The target was flavin prenyltransferase UbiX: MRLIIGISGASGTIYAVKLLEALKDMNVETHLIITKTAEEILNFENELSKEDLKKLANQFYEENDLKALITSGSYKTDGMIIIPCSMKTLAGIALGYSSNLILRAADVTLKEKRPLILVVRETPLNLIHLENMVKAAKAGAIIFPASPAFYHKPKTINDLVNYIVGKILSLFNLDYKFKVEWKGFEK

The starting minibinder was: SREADELIRFLFQIARFPGFTPEDLAIIFAIFLASEPDEVVEEVIEKVDDPLVKEIAQEYLDRRRQ

In silico complex, binder last:
């Protein structure tokens, strides 16, 4: 299995880290792109660098590498996950404005009718965000909101992250067993 | 539940925007209900008074079970 993983400039870079770790443990071939903004957020949130994430992926591409193999429909992949997906990246997909490698790979993924998962994390949402989600969904993207407000009672942040990553993996028929102990009922 | 009450308020606010067709609302509801357990979606359907919101949420749940 070969997946493209895009990391764009939104909070929740821990979802990307956990997804890459799981995919590596399952021996899934990953092609990683990270935006400059996402590198900064990754460092701020997790004290990690893009070099740390490159170790988790099979291939790495700079966001301005518009000659990469993943820009060609003839280079076969099983889909793409953008995690987290910024509202800027969502807008680029919704309008077909492919200004960087993440957006070009997403355009090819949609054109080839391969699964494109957009893990969005934005609160509060405005009307433009919702309109862009509708447009991207009509184009064939799967919009996956990663907000605690829409999940039934996660016990910890780690439980929420594992739940979300597990649900994303299930869209590709991957079953990953996290080392997560259920902590009982909330109080 | 609080989660269902928050979802009801959110879905109702979206349904009042004049720019969304019933198809658009169905897509938005599918996006935001997809991660919720069936029991939460059933609670939303039971508690919501708005007939448009109720119809769209029920149609989503029926599709998910097939």
């Amino acid at each position: 299995m070969r997946l493209i993983i895009g990391i764009s400039g939104a909070s929740g870079t821990i979802y990307a880290v956990k997804l890459l770790e799981a995919l590596k443990d399952m021996n899934v071939e990953t092609h990683l792109i990270i935006t400059k903004t996402a590198e900064e957020i990754l460092n701020f949130e997790n004290e990690l660098s893009k070099e740390d994430l490159k170790k988790l992926a099979n291939q790495f591409y700079e966001e301005n590498d518009l000659k990469a193999l993943i820009t060609s429909g003839s280079y076969k992949t099983d889909g793409m996950i953008i995690i987290p997906c910024s509202m800027k990246t969502l807008a680029g997909i919704a309008l077909g404005y492919s200004s960087n490698l993440i957006l070009r790979a997403a355009d090819v993924t949609l054109k080839e009718k391969r699964p494109l998962i957009l893990v969005v994390r934005e609160t509060p949402l405005n009307l433009i965000h919702l309109e862009n989600m509708v447009k991207a969904a009509k184009a064939g993207a799967i919009i996956f909101p990663a907000s605690p407000a829409f999940y039934h009672k996660p016990k910890t942040i780690n439980d929420l992250v594992n739940y979300i990553v597990g649900k994303i993996l299930s869209l590709f028929n991957l079953d990953y067993k996290f080392k997560v102990e259920w902590k009982g009922f909330e109080k | 539940s609080r989660e269902a009450d928050e979802l009801i308020r959110f879905l109702f606010q979206i349904a009042r925007f004049p720019g969304f067709t019933p198809e658009d609302l169905a897509i938005i509801f599918a996006i935001f209900l997809a991660s919720e357990p069936d029991e939460v979606v059933e609670e939303v359907i039971e508690k919501v008074d708005d007939p448009l919101v109720k119809e769209i949420a029920q149609e989503y749940l029926d599709r998910r079970r097939q």

All structures and outcomes described here were predicted by computation rather than measured.

The first mutant was p.Phe10Ala + p.Phe20Ala. In the starting binder, Phe10 in helix 1 lay against target Leu125 and Phe150, while Phe20 in the following loop covered target Leu127, Leu130 and Glu131. The pair underperformed the start in silico. Neither alanine held a steady contact, and the binder shifted, bringing its Asp38 and Arg64 near target Lys167. Lost hydrophobic surface was the likely cost, though it could not be assigned to either position alone. The start remained the current lead.

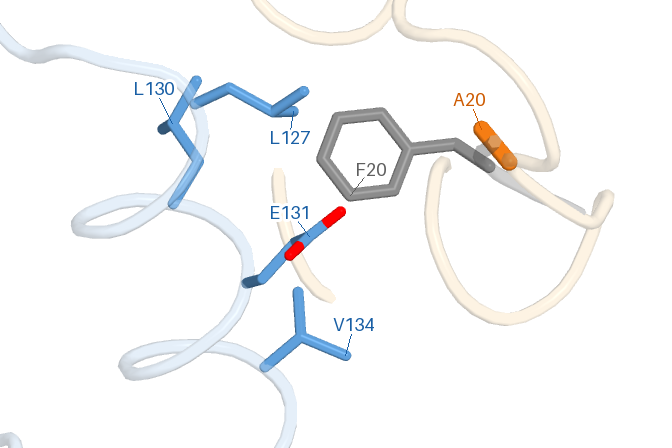
Binder p.Phe20Ala beside target Leu127, Leu130 and Glu131, with the old side chain in gray, the new one in orange and target residues in blue. Dashes in these pictures mark polar contacts in a single prediction; some don't hold up in repeat predictions, and the text doesn't count them.

Next, p.Glu3Leu replaced a helix 1 glutamate that rested against target Lys153. The calculation disfavored it. Leu3 touched target Tyr151 and His152 instead, while binder Arg2 ended up close to the similarly charged Lys153. An acidic side chain probably suited this positive neighborhood better.

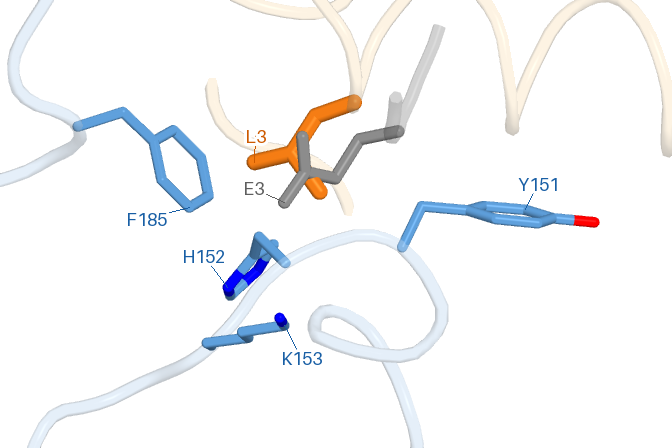
Binder p.Glu3Leu with target Tyr151, His152 and Lys153.

With p.Phe10Leu, the ring lying against target Leu125 and Phe150 became a smaller, branched hydrophobe. This mutant outperformed the start in silico and became the current lead. Leu10 had no persistent target contact in this model. Elsewhere, binder Phe17 gained target Asn126, and the backbone hydrogen bond between binder Ser35 and target Tyr163 disappeared. These contacts did not readily explain the gain.

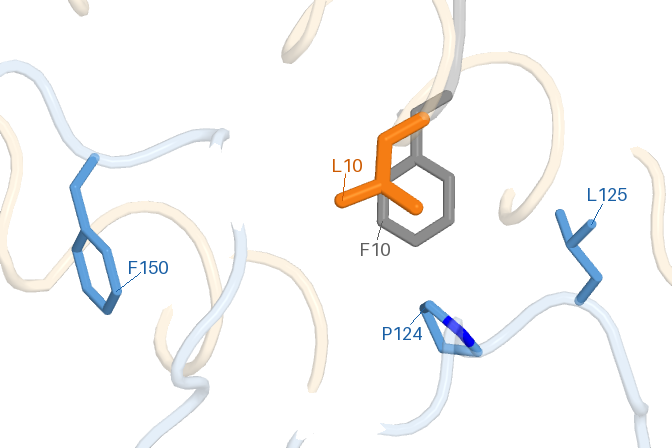
Binder p.Phe10Leu near target Pro124, Leu125 and Phe150.

On that background, p.Leu7Asn + p.Glu36Leu changed a helix 1 leucine that by then had no steady target contact and a loop glutamate that only grazed target Phe150. The combination was strongly disfavored by the calculation. Asn7 stayed clear of the target, and Leu36 merely brushed target Tyr151, so the interface offered little explanation. Asparagine, a poor helix former, may have weakened the binder's own fold, but neither replacement was tested alone.

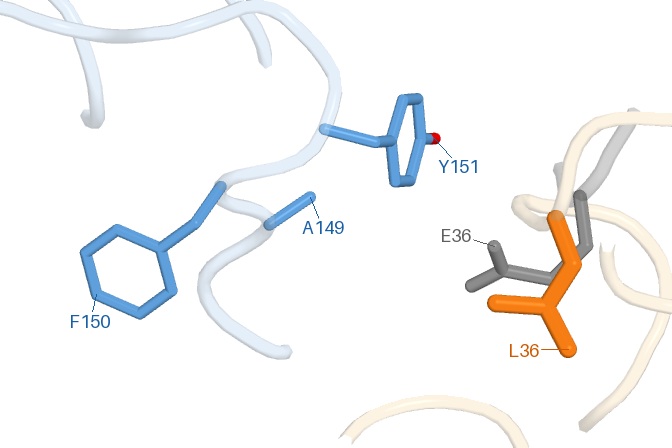
Binder p.Glu36Leu alongside target Ala149, Phe150 and Tyr151.

The replacement p.Ile14Met put a longer, more flexible chain where helix 1 met target Leu130. It underperformed the current lead in silico. Met14 still reached Leu130, but the binder settled differently: its Leu10 and Phe32 gained contact with that leucine, while its Phe17 and Phe20 lost it. The stiffer isoleucine may have kept the loop better seated on this hydrophobic patch.

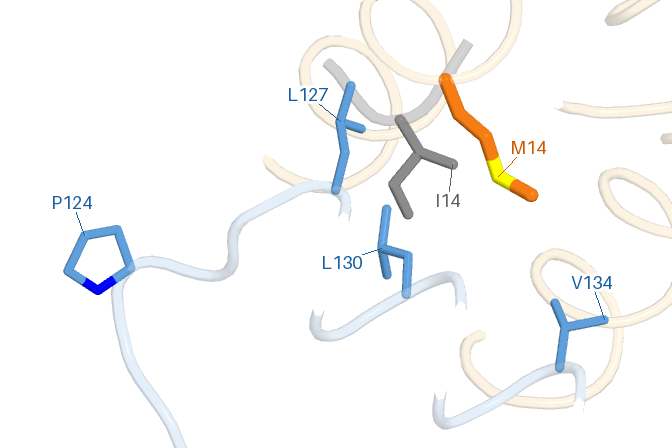
Binder p.Ile14Met among target Leu127, Leu130 and Val134.

In p.Phe20Tyr, a hydroxyl was added to the loop ring that contacted target Leu127, Leu130 and Glu131. The calculation disfavored this mutant by a wide margin. No reliable binding arrangement emerged, so its contacts could not be read. One plausible cause was the cost of fitting a longer, polar-tipped side chain against the target's leucines.

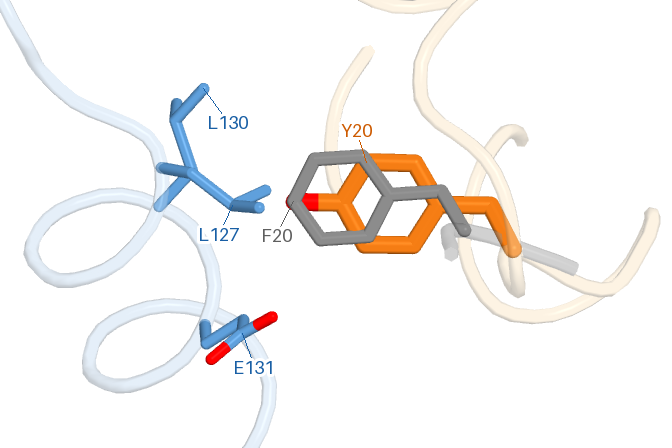
Binder p.Phe20Tyr with target Leu127, Leu130 and Glu131.

In helix 2, p.Glu23Tyr replaced a glutamate at the edge of contact with target Lys138. The result was a large underperformance in silico. Tyr23 did lie against the lysine, while binder Phe17 lost target Asn126. The added packing apparently failed to make up for removing a negative charge near a positive one.

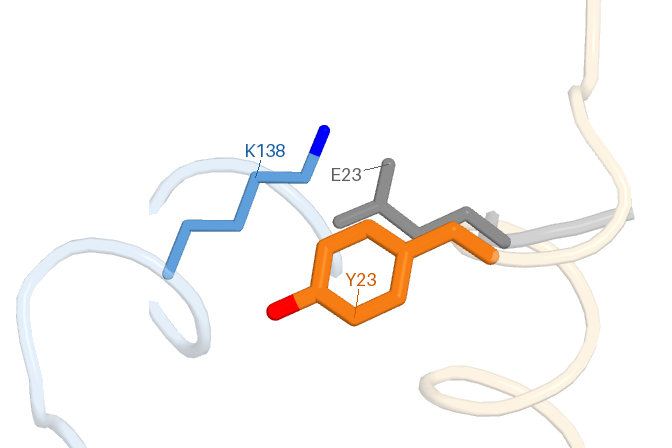
Binder p.Glu23Tyr next to target Lys138.

The mutant p.Glu3Asp shortened a side chain that, in the current lead, leaned on target Phe150. It came out about level in the calculation, and Glu3 was retained. Asp3 made no lasting target contact. Taken with the leucine result, this suggested that negative charge mattered more here than direct packing.

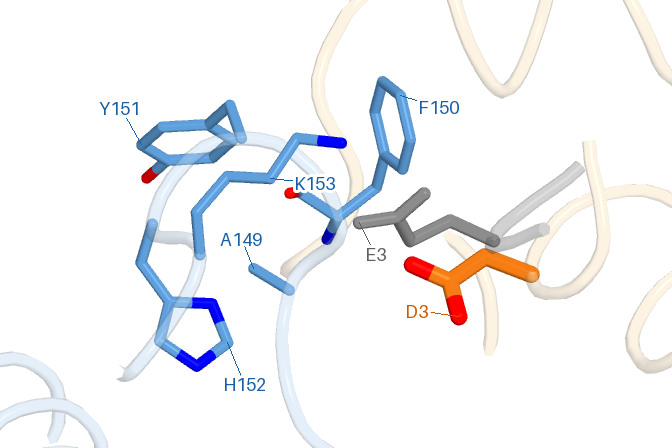
Binder p.Glu3Asp near target Phe150, Tyr151 and Lys153.

Then came p.Arg16Ala + p.Ile28Leu. Arg16 in helix 1 had no steady partner on the target, whereas Ile28 in helix 2 sat on target Leu130 and Val134. The calculation favored the pair, and both replacements entered the current lead. Leu28 touched the same residues, Ala16 remained off the interface, and binder Glu3 lost target Phe150. Leucine may have fitted the patch better, or the replacements may have steadied their helices, since alanine and leucine are both good helix formers. Their contributions could not be separated.

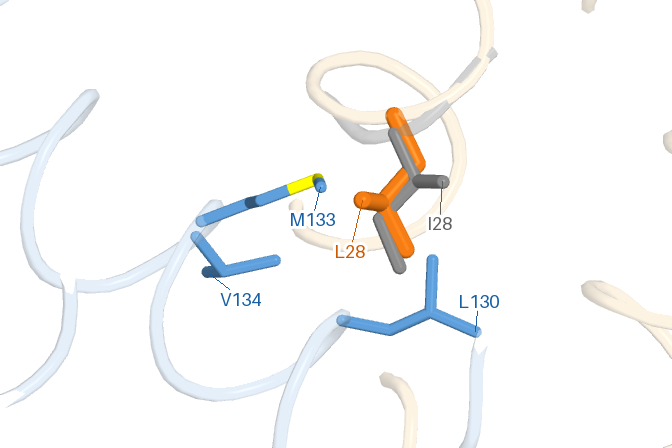
Binder p.Ile28Leu beside target Leu130, Met133 and Val134.

The mutant p.Phe32Tyr + p.Ser35Gly altered helix 2 and the loop after it. Phe32 was surrounded by target Leu125, Leu130, Met133, Pro145 and Phe150, while Ser35 only skimmed target Tyr163 and Lys167. In silico it roughly matched the current lead and was not carried forward. Tyr32 kept only Pro145, and Gly35 lightly touched target Tyr151 and Tyr163. The lost packing made the even outcome hard to explain; perhaps an aromatic ring was enough, or the glycine offset a cost.

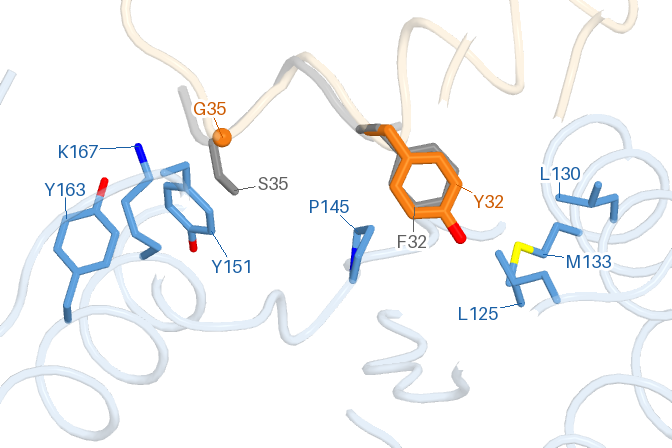
Binder p.Phe32Tyr + p.Ser35Gly with target Leu125, Met133, Pro145, Tyr151 and Tyr163.

With p.Asp24Tyr, a ring replaced the helix 2 aspartate that touched target Val134 and formed a salt bridge to target Lys138. This mutant heavily underperformed in silico and could not be placed on the target with confidence. Tyrosine removed the charge and added considerable bulk, and either change might have disturbed the seating of helix 2.

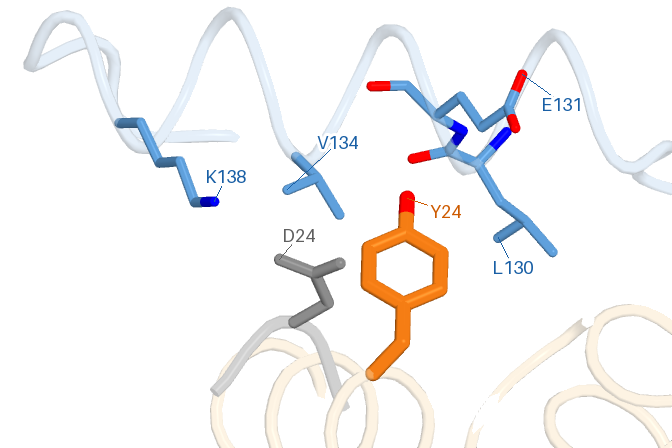
Binder p.Asp24Tyr, overlaid on the current lead's pose, with target Glu131, Val134 and Lys138.

Next, p.Phe32Ile put a beta-branched residue in place of the ring that reached target Leu125, Leu130, Met133, Pro145 and Phe150. It was disfavored by the calculation. Ile32 held none of those contacts steadily. Hydrophobicity alone seemed insufficient here, as isoleucine probably lacked the reach of phenylalanine or tyrosine.

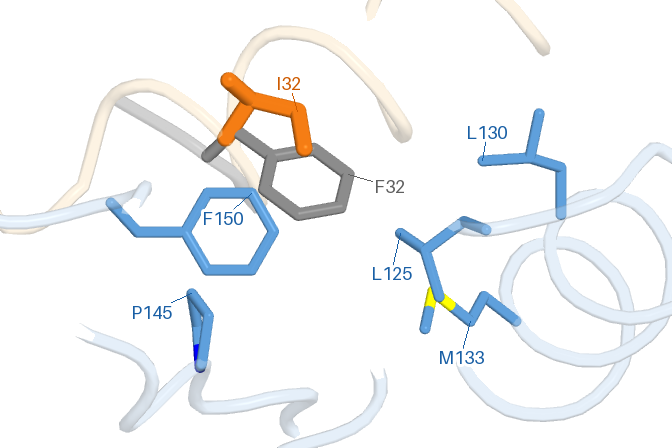
Binder p.Phe32Ile among target Leu125, Leu130, Met133, Pro145 and Phe150.

The replacement p.Leu10Ala trimmed the helix 1 leucine, which in the current lead now rested on target Phe150. The calculation strongly disfavored the change. Ala10 had no stable contact with the target. Across the variants at this position, leucine appeared to offer a useful intermediate size, with a methyl group too small to cover Phe150 or support neighboring binder side chains.

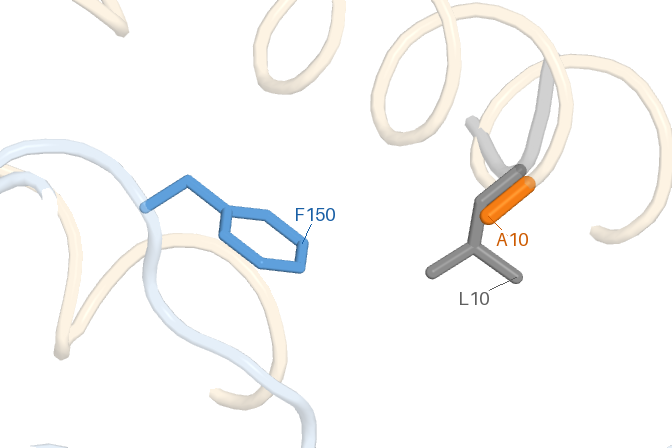
Binder p.Leu10Ala next to target Phe150.

In p.Phe20Leu, an aliphatic chain replaced the loop ring spanning target Leu127, Leu130 and Glu131. The mutant outperformed the current lead in silico and took its place. Leu20 kept only Leu127, and binder Asp24 lost its salt bridge to target Lys138. Meanwhile, binder Glu3 settled against target Phe150 and Tyr151 and hydrogen-bonded to the Tyr151 backbone. A smaller but still substantial hydrophobe may have let the far end of helix 1 engage more closely.

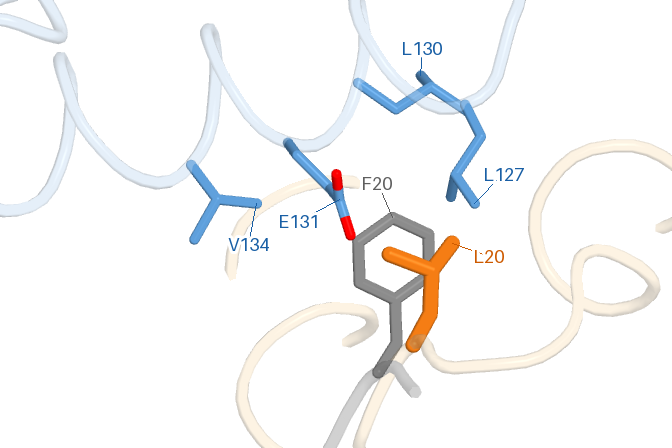
Binder p.Phe20Leu beside target Leu127, Leu130 and Glu131.

The mutant p.Phe17Met + p.Val40Ile changed a loop ring lying on target Asn126, Leu127 and Leu130, along with a helix 3 valine that had no regular target contact. The calculation showed no real preference, so the current lead stood. Met17 preserved the ring's contacts, and Ile40 reached target Tyr151. Methionine seemed a workable substitute, although opposing effects of the two replacements could have canceled.

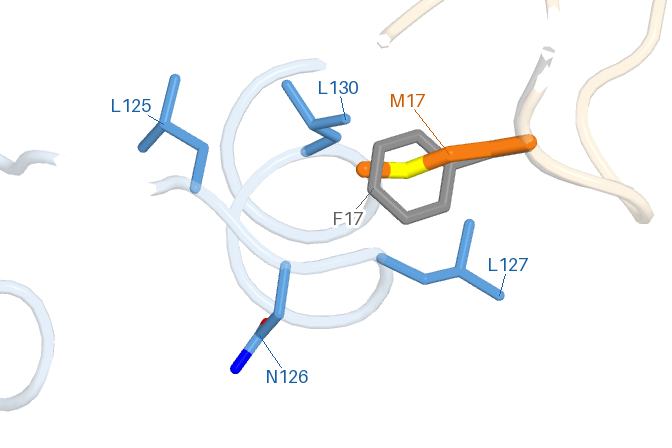
Binder p.Phe17Met with target Asn126, Leu127 and Leu130.

The best design overall carried p.Phe10Leu + p.Arg16Ala + p.Phe20Leu + p.Ile28Leu. It far outperformed the start in silico and had a confidently predicted interface.

Its sequence was: SREADELIRLLFQIAAFPGLTPEDLAILFAIFLASEPDEVVEEVIEKVDDPLVKEIAQEYLDRRRQ

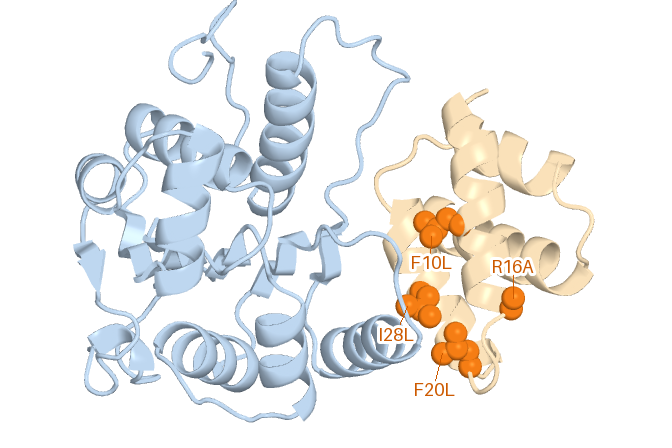
The whole final complex, with UbiX in pale blue, the binder in pale orange and side chains that differ from the start as orange spheres.

Overall, the predictions favored well-sized hydrophobes over the target surface formed by Leu125, Leu127, Leu130, Met133, Val134, Ile143 and Pro145. Binder Ile14, Phe17 and Leu20 covered the region around target Leu127 and Leu130. In helix 2, Ile27 and Leu28 met target Val134, while Ile31 and Phe32 reached target Pro145. Leucine was the preferred side chain among those tried at binder positions 10 and 20, isoleucine was preferred to methionine at 14, and position 32 appeared to need an aromatic ring's reach. Leu28 was supported only together with Ala16, and positions 27 and 31 were never varied.

Around that core, the predictions favored acidic binder residues: glutamate or aspartate at position 3, and Glu23 and Asp24 near target Lys138. In the best design Glu23 supplied the salt bridge, so Asp24 may have mattered for its small size as much as its charge. The predictions argued against alanine at binder position 10, leucine at 3, isoleucine at 32, tyrosine at 20, 23 or 24, and the pairing of Asn7 with Leu36.